Interviewer: Which surface does this minibinder cover on its target, a halobacterial output domain-containing protein from Natrialbaceae?

The target: MSERQLLLEIVDALEKQGLSQGEYQLHQWVDVEALEQLVDSANADLKVRFAVAEFQVLVTQSEVQVVSSSEEESNPRDQDEESY

The starting binder: GLKTITKNYKFPGSSVKPSAALKLLFSKIENILELAKEGEAKSATIEIFQDSKGTLNIRVEYEVEEEEEEN

Modelled complex:
Amino acid sequence: MSERQLLLEIVDALEKQGLSQGEYQLHQWVDVEALEQLVDSANADLKVRFAVAEFQVLVTQSEVQVVSSSEEESNPRDQDEESY
Amino acid sequence: GLKTITKNYKFPGSSVKPSAALKLLFSKIENILELAKEGEAKSATIEIFQDSKGTLNIRVEYEVEEEEEEN
Repeated sequence: MSERQLLLEIVDALEKQGLSQGEYQLHQWVDVEALEQLVDSANADLKVRFAVAEFQVLVTQSEVQVVSSSEEESNPRDQDEESY
Repeated sequence: GLKTITKNYKFPGSSVKPSAALKLLFSKIENILELAKEGEAKSATIEIFQDSKGTLNIRVEYEVEEEEEEN
């Protein structure tokens, strides 16, 4: 997948979630060139997750997905993380 | 089976922007990708986020296959 194809897939996925291109600048959230190089060079299955505005973007070697930032690991902070 | 290894990299003391995360990670992730290239890591998940203190975090979770040493 080329850098341009990856960029367009991210933009398209965000648009489907309601975030239009004029509402953000992707390069402030992720270096797409670096992301493409990483995804293209990895021999293992790779997943990269990063934020764009109020959304989370998940990029793999085969597709791009966008989810809301209300990730399901929303622990209601009842586990008292006592530091390391 | 598969073994999961989690690495957390924190970049405190600076307002490092999320967009810089992958380049910062390249020096670290080359080691992780080399492990995957050596054939034991089956997957890697990289999460880039800023915690509640504004510190840039890069969490890398990778799975390695460890079940073929029995010669």

Designer: It covers a helical face and the neighboring strand edge. The binder's helix rests against target Ala34, Leu35 and Leu38, while its second strand pairs with the backbone of target Asp45, Lys47 and Arg49. All structures, and each mutation's effect on binding, are computed rather than measured.

Interviewer: With that design as the parent, what do the binder mutations leucine 22 to isoleucine, isoleucine 46 to glutamate and glutamate 47 to glutamine do?

Designer: Predicted affinity decreases sharply, and no reliable complex emerges. In the parent, Leu22 meets target Ala34 and Leu35, Ile46 meets target Leu46 and Val48, and Glu47 meets target Arg49. Burying a charge at 46 may be costly, though this round doesn't isolate it.

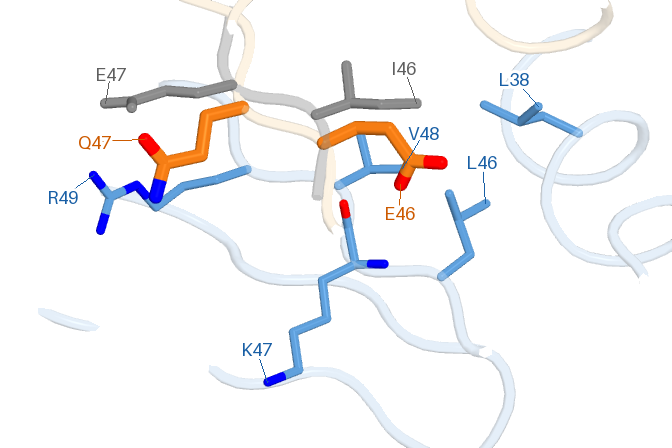
Isoleucine 46 to glutamate and glutamate 47 to glutamine, overlaid on the parent's pose near target Val48 and Arg49, with old side chains gray, new ones orange and target residues blue. In every panel, a dashed line is a polar contact in that particular model; the text goes by what most predictions agree on, which may be fewer bonds.

Interviewer: What about serine 19 to glycine with alanine 44 to leucine?

Designer: Predicted binding is improved, making this the parent. Gly19 trades serine's packing against target Gln28, Trp29 and Val30 for a backbone hydrogen bond to Gln28. Leu44 keeps the strand pairing and reaches target Leu46, plausibly burying more hydrophobic surface. Either mutation could be responsible.

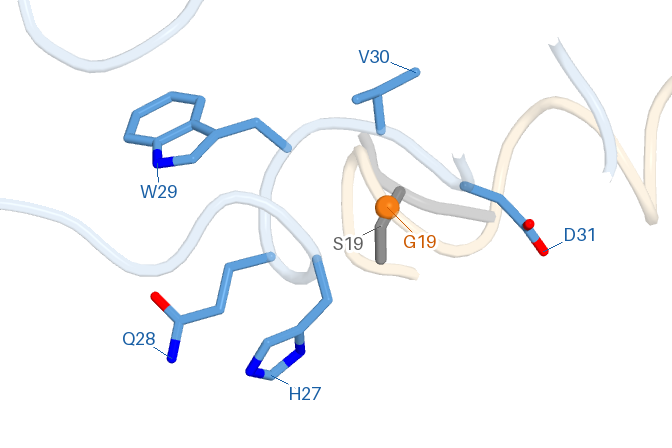
Serine 19 to glycine beside target Gln28, Trp29 and Val30.

Interviewer: And proline 18 to alanine with leucine 44 to histidine?

Designer: The pair underperforms badly in silico and cannot be placed with confidence. The parent's Pro18 lies against target Trp29, and its Leu44 against target Leu46. Smaller alanine and more polar histidine probably suit those nonpolar partners less well.

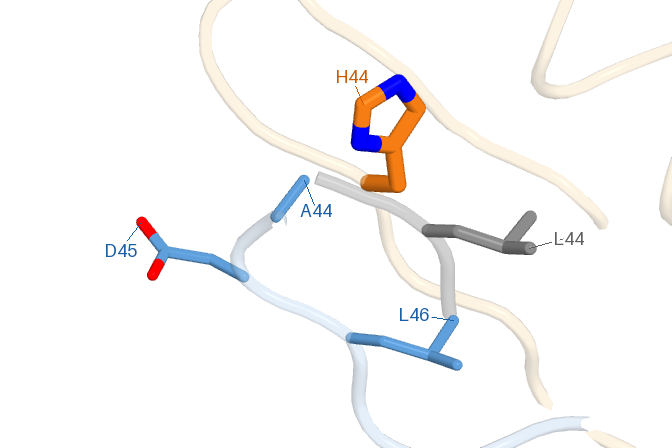
Leucine 44 to histidine near target Ala44, Asp45 and Leu46.

Interviewer: How do glycine 19 to serine, phenylalanine 26 to leucine and leucine 44 to alanine fare?

Designer: Predicted binding is reduced. Ser19 regains its old packing, Ala44 no longer reaches target Leu46, and Leu26 touches target Ala34 and Leu38 as phenylalanine does. Undoing the earlier gain may be explanation enough.

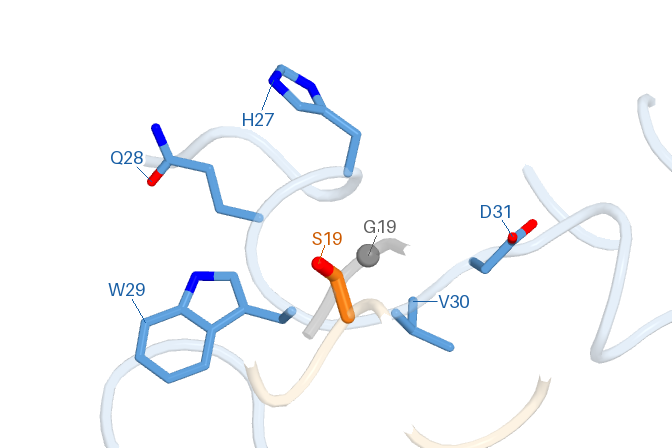
Glycine 19 to serine beside target Gln28 through Asp31.

Interviewer: Leucine 44 to aspartate and isoleucine 46 to glutamate?

Designer: There is a large decrease in predicted affinity, with no dependable pose. Carboxylates replace the side chains covering target Leu46 and Val48, where they would likely shed water without compensation.

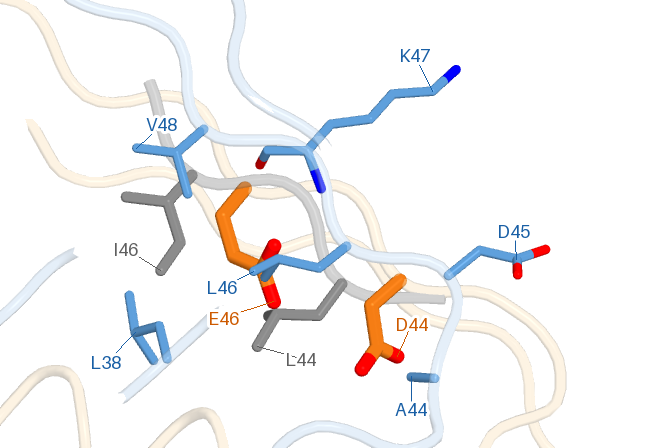
Leucine 44 to aspartate and isoleucine 46 to glutamate, overlaid on the parent's pose near target Leu46 and Val48.

Interviewer: What happens with alanine 41 to isoleucine, leucine 44 to asparagine and isoleucine 46 to glutamate?

Designer: Predicted binding is greatly reduced, and the docking is uncertain. The parent's Ala41 only grazes target Ala44, so losing the hydrophobic pair at binder positions 44 and 46 seems the likelier cause. Asparagine is neutral but still polar.

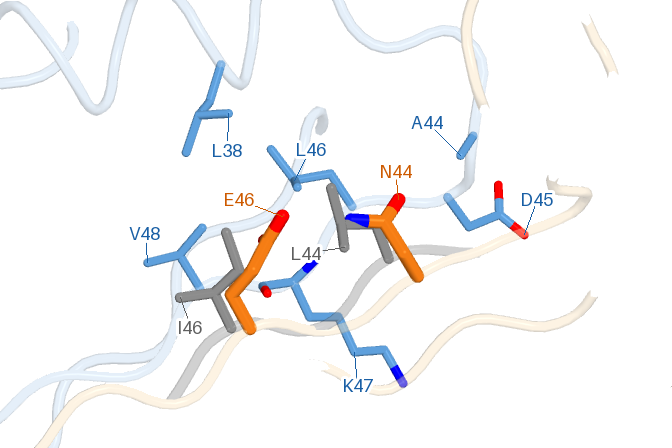
Leucine 44 to asparagine and isoleucine 46 to glutamate, superimposed on the parent's pose by target Leu46 and Val48.

Interviewer: And leucine 33 to valine with glutamate 38 to alanine?

Designer: This variant underperforms in silico. Val33, like leucine, only brushes target Leu38, and Ala38 loses glutamate's faint contact with target Asn43. Binder Leu22 also slips off target Leu38, but other contacts form, leaving no clear explanation.

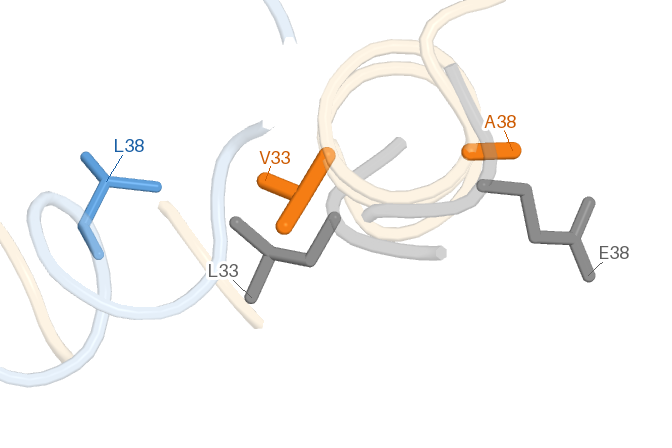
Leucine 33 to valine and glutamate 38 to alanine, with target Leu38.

Interviewer: Leucine 33 to isoleucine, leucine 44 to isoleucine and isoleucine 46 to threonine?

Designer: Computed affinity decreases steeply, without a trustworthy pose. Leu33 makes little contact in the parent. Branching nearer the backbone at 44 may fit target Leu46 poorly, while threonine offers target Val48 less nonpolar surface.

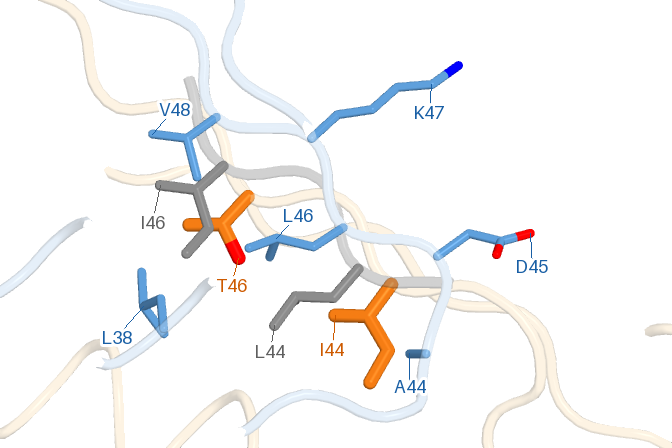
Leucine 44 to isoleucine and isoleucine 46 to threonine, overlaid on the parent's pose near target Leu46 and Val48.

Interviewer: What about lysine 23 to arginine, alanine 36 to glycine and alanine 41 to leucine?

Designer: Together they outperform the parent in silico, and all are carried forward. Arg23 keeps lysine's salt bridge to target Asp31, adds one to Glu33 and hydrogen-bonds to Gln37, as its broad guanidinium group allows. Leu41 now nestles against target Ala44, while Gly36 gives up backbone bonds to target Asn43 and Ala44. The credit cannot be divided.

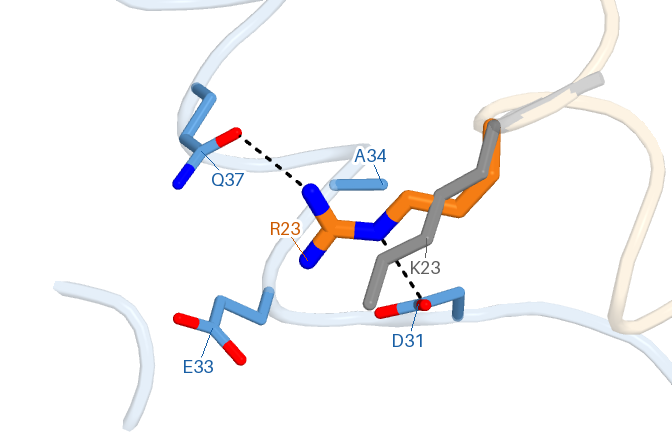
Lysine 23 to arginine among target Asp31, Glu33, Ala34 and Gln37.

Interviewer: On that parent, what do lysine 37 to glutamine, isoleucine 46 to glutamate and glutamate 47 to aspartate do?

Designer: Predicted binding is much reduced. Gln37 loses a marginal contact with target Asn43, and Asp47 gains a salt bridge to target Arg49. Glu46 preserves the strand pairing but sets a charge against target Val48, a plausible penalty.

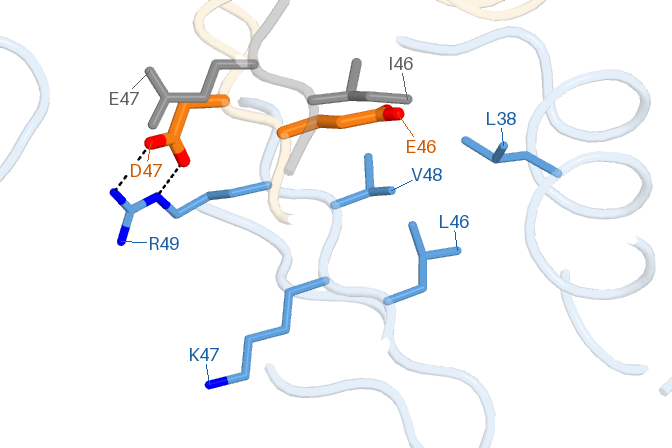
Isoleucine 46 to glutamate and glutamate 47 to aspartate beside target Val48 and Arg49.

Interviewer: Leucine 41 to methionine with serine 43 to histidine?

Designer: Predicted affinity decreases. Met41 still covers target Ala44, and His43 leans on target Asp45, which serine only skims. However, binder Lys42 loses its backbone bond to that aspartate and binder Thr45 leaves target Lys47, suggesting looser strand pairing.

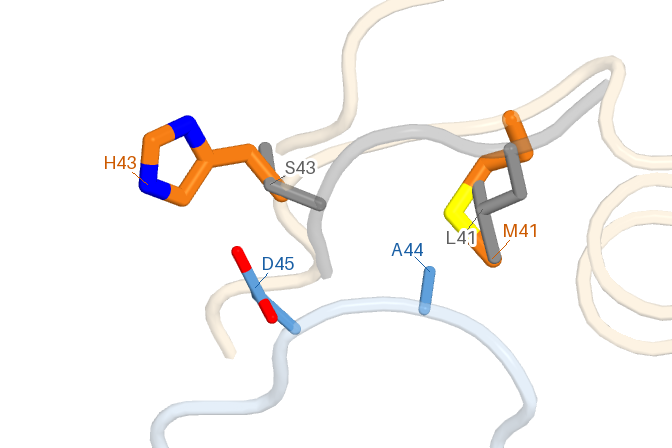
Leucine 41 to methionine and serine 43 to histidine near target Ala44 and Asp45.

Interviewer: How about serine 52 to lysine and glutamate 63 to valine?

Designer: Predicted binding is essentially unchanged, so the parent stays. Neither position holds a lasting contact with the target before or after, which probably explains the tolerance.

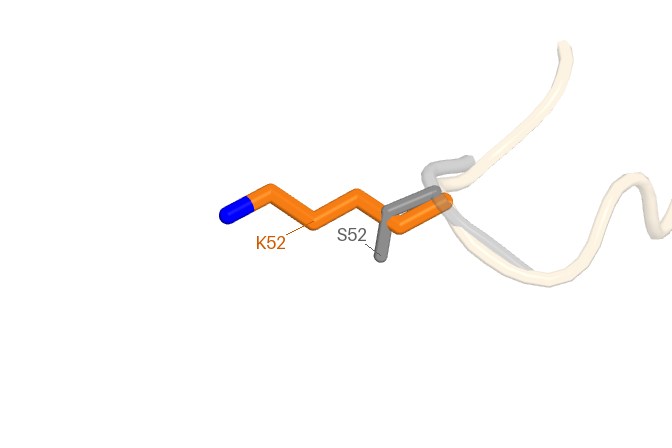
Serine 52 to lysine, with no target residue near enough to draw.

Interviewer: Glycine 19 to tryptophan, serine 43 to valine and isoleucine 46 to phenylalanine?

Designer: In silico, that combination underperforms by a wide margin. Trp19 exchanges the backbone bond to target Gln28 for contact with Asp31, and Val43 remains peripheral. Phe46 keeps target Val48 and adds Leu38 and Leu46. The bulky rings may strain the fit despite touching more.

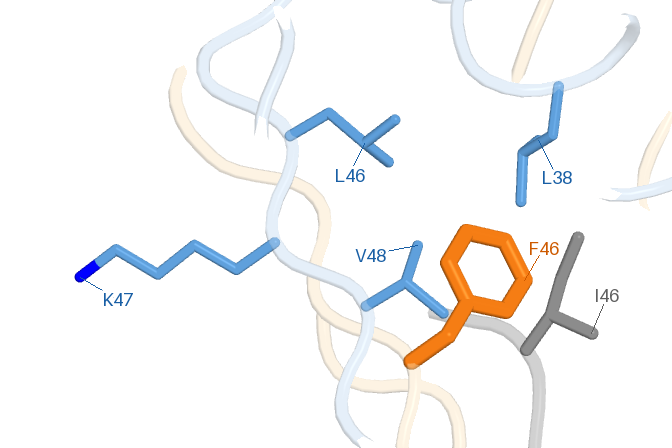
Isoleucine 46 to phenylalanine among target Leu38, Leu46 and Val48.

Interviewer: And lysine 17 to threonine with glutamate 47 to aspartate?

Designer: Predicted affinity holds about level, and neither is kept. Position 17 still just grazes target Gln28, while Asp47 adds the salt bridge to target Arg49 without evident benefit. This suggests aspartate was not behind the earlier loss alongside binder Glu46.

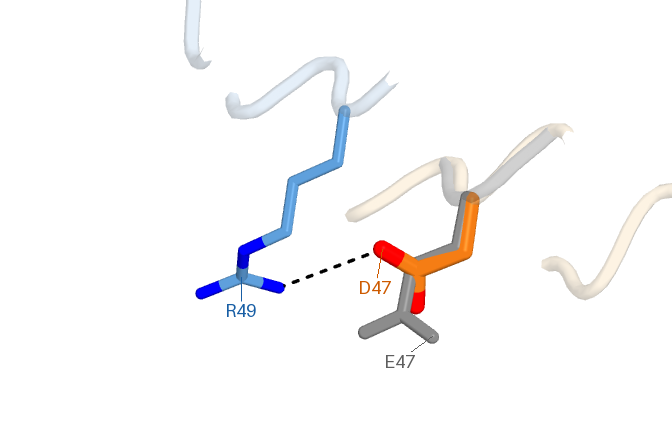
Glutamate 47 to aspartate beside target Arg49.

Interviewer: What about lysine 17 to threonine, leucine 22 to phenylalanine and phenylalanine 26 to tryptophan?

Designer: Modelled binding is reduced. Thr17 has no stable partner. Phe22 leaves target Leu35 for Leu38, and Trp26 leaves target Ala34 for Gln37, so larger rings may sit less snugly on this helix.

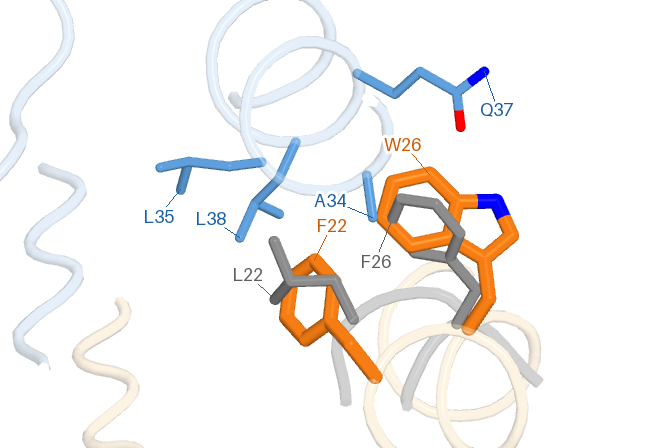
Leucine 22 to phenylalanine and phenylalanine 26 to tryptophan near target Ala34, Leu35, Gln37 and Leu38, with the parent overlaid on the new pose.

Interviewer: Leucine 22 to valine, phenylalanine 26 to leucine and isoleucine 46 to tryptophan?

Designer: Predicted affinity decreases drastically, with no convincing arrangement of the complex. The smaller helix residues may leave gaps over target Ala34, Leu35 and Leu38, while tryptophan may crowd target Val48.

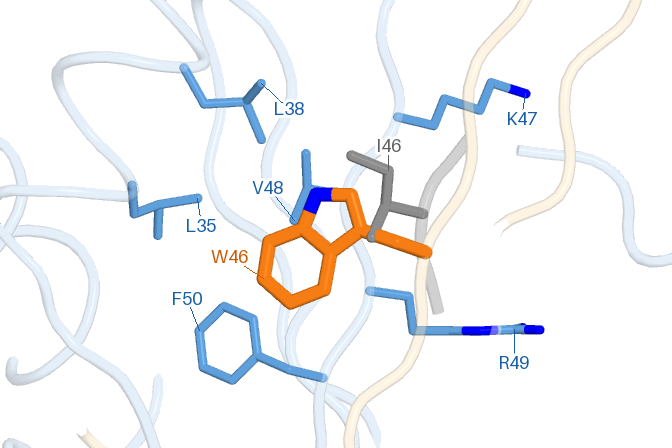
Isoleucine 46 to tryptophan near target Leu35, Leu38, Val48 and Phe50.

Interviewer: Which design comes out best overall?

Designer: The current parent, which far outperforms the start in silico. It carries serine 19 to glycine, lysine 23 to arginine, alanine 36 to glycine, alanine 41 to leucine and alanine 44 to leucine.

Its sequence: GLKTITKNYKFPGSSVKPGAALRLLFSKIENILELGKEGELKSLTIEIFQDSKGTLNIRVEYEVEEEEEEN

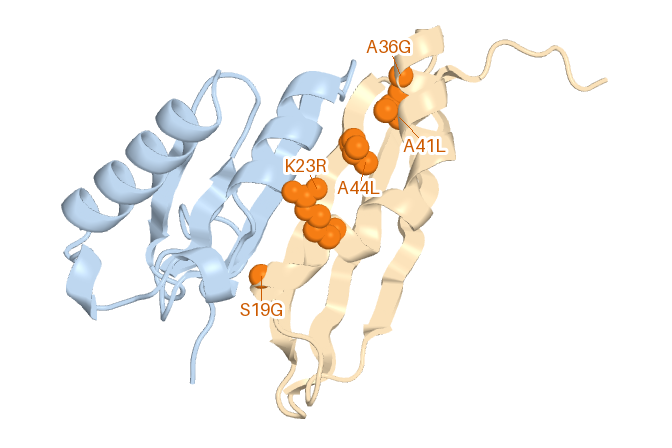
The final complex, with the target pale blue, the binder pale orange and side chains differing from the start as orange spheres.

Interviewer: So what does this target want from a binder?

Designer: The predictions favor intact backbone pairing through binder positions 42, 44, 46 and 48, with aliphatic Leu41, Leu44, Ile46 and Ile48 facing target Ala44, Leu46, Val48 and Phe50. On the binder's helix, they favor Pro18 and a small Gly19 by target Trp29 and Gln28, Leu22 and Phe26 over the hydrophobic face, and Arg23 at acidic target Asp31 and Glu33.

They disfavor polar or charged residues at binder positions 44 and 46, and bulkier rings at 19, 22, 26 or 46. Because mutations come in groups, these preferences are inferences, but every variant replacing Ile46 has far weaker predicted binding.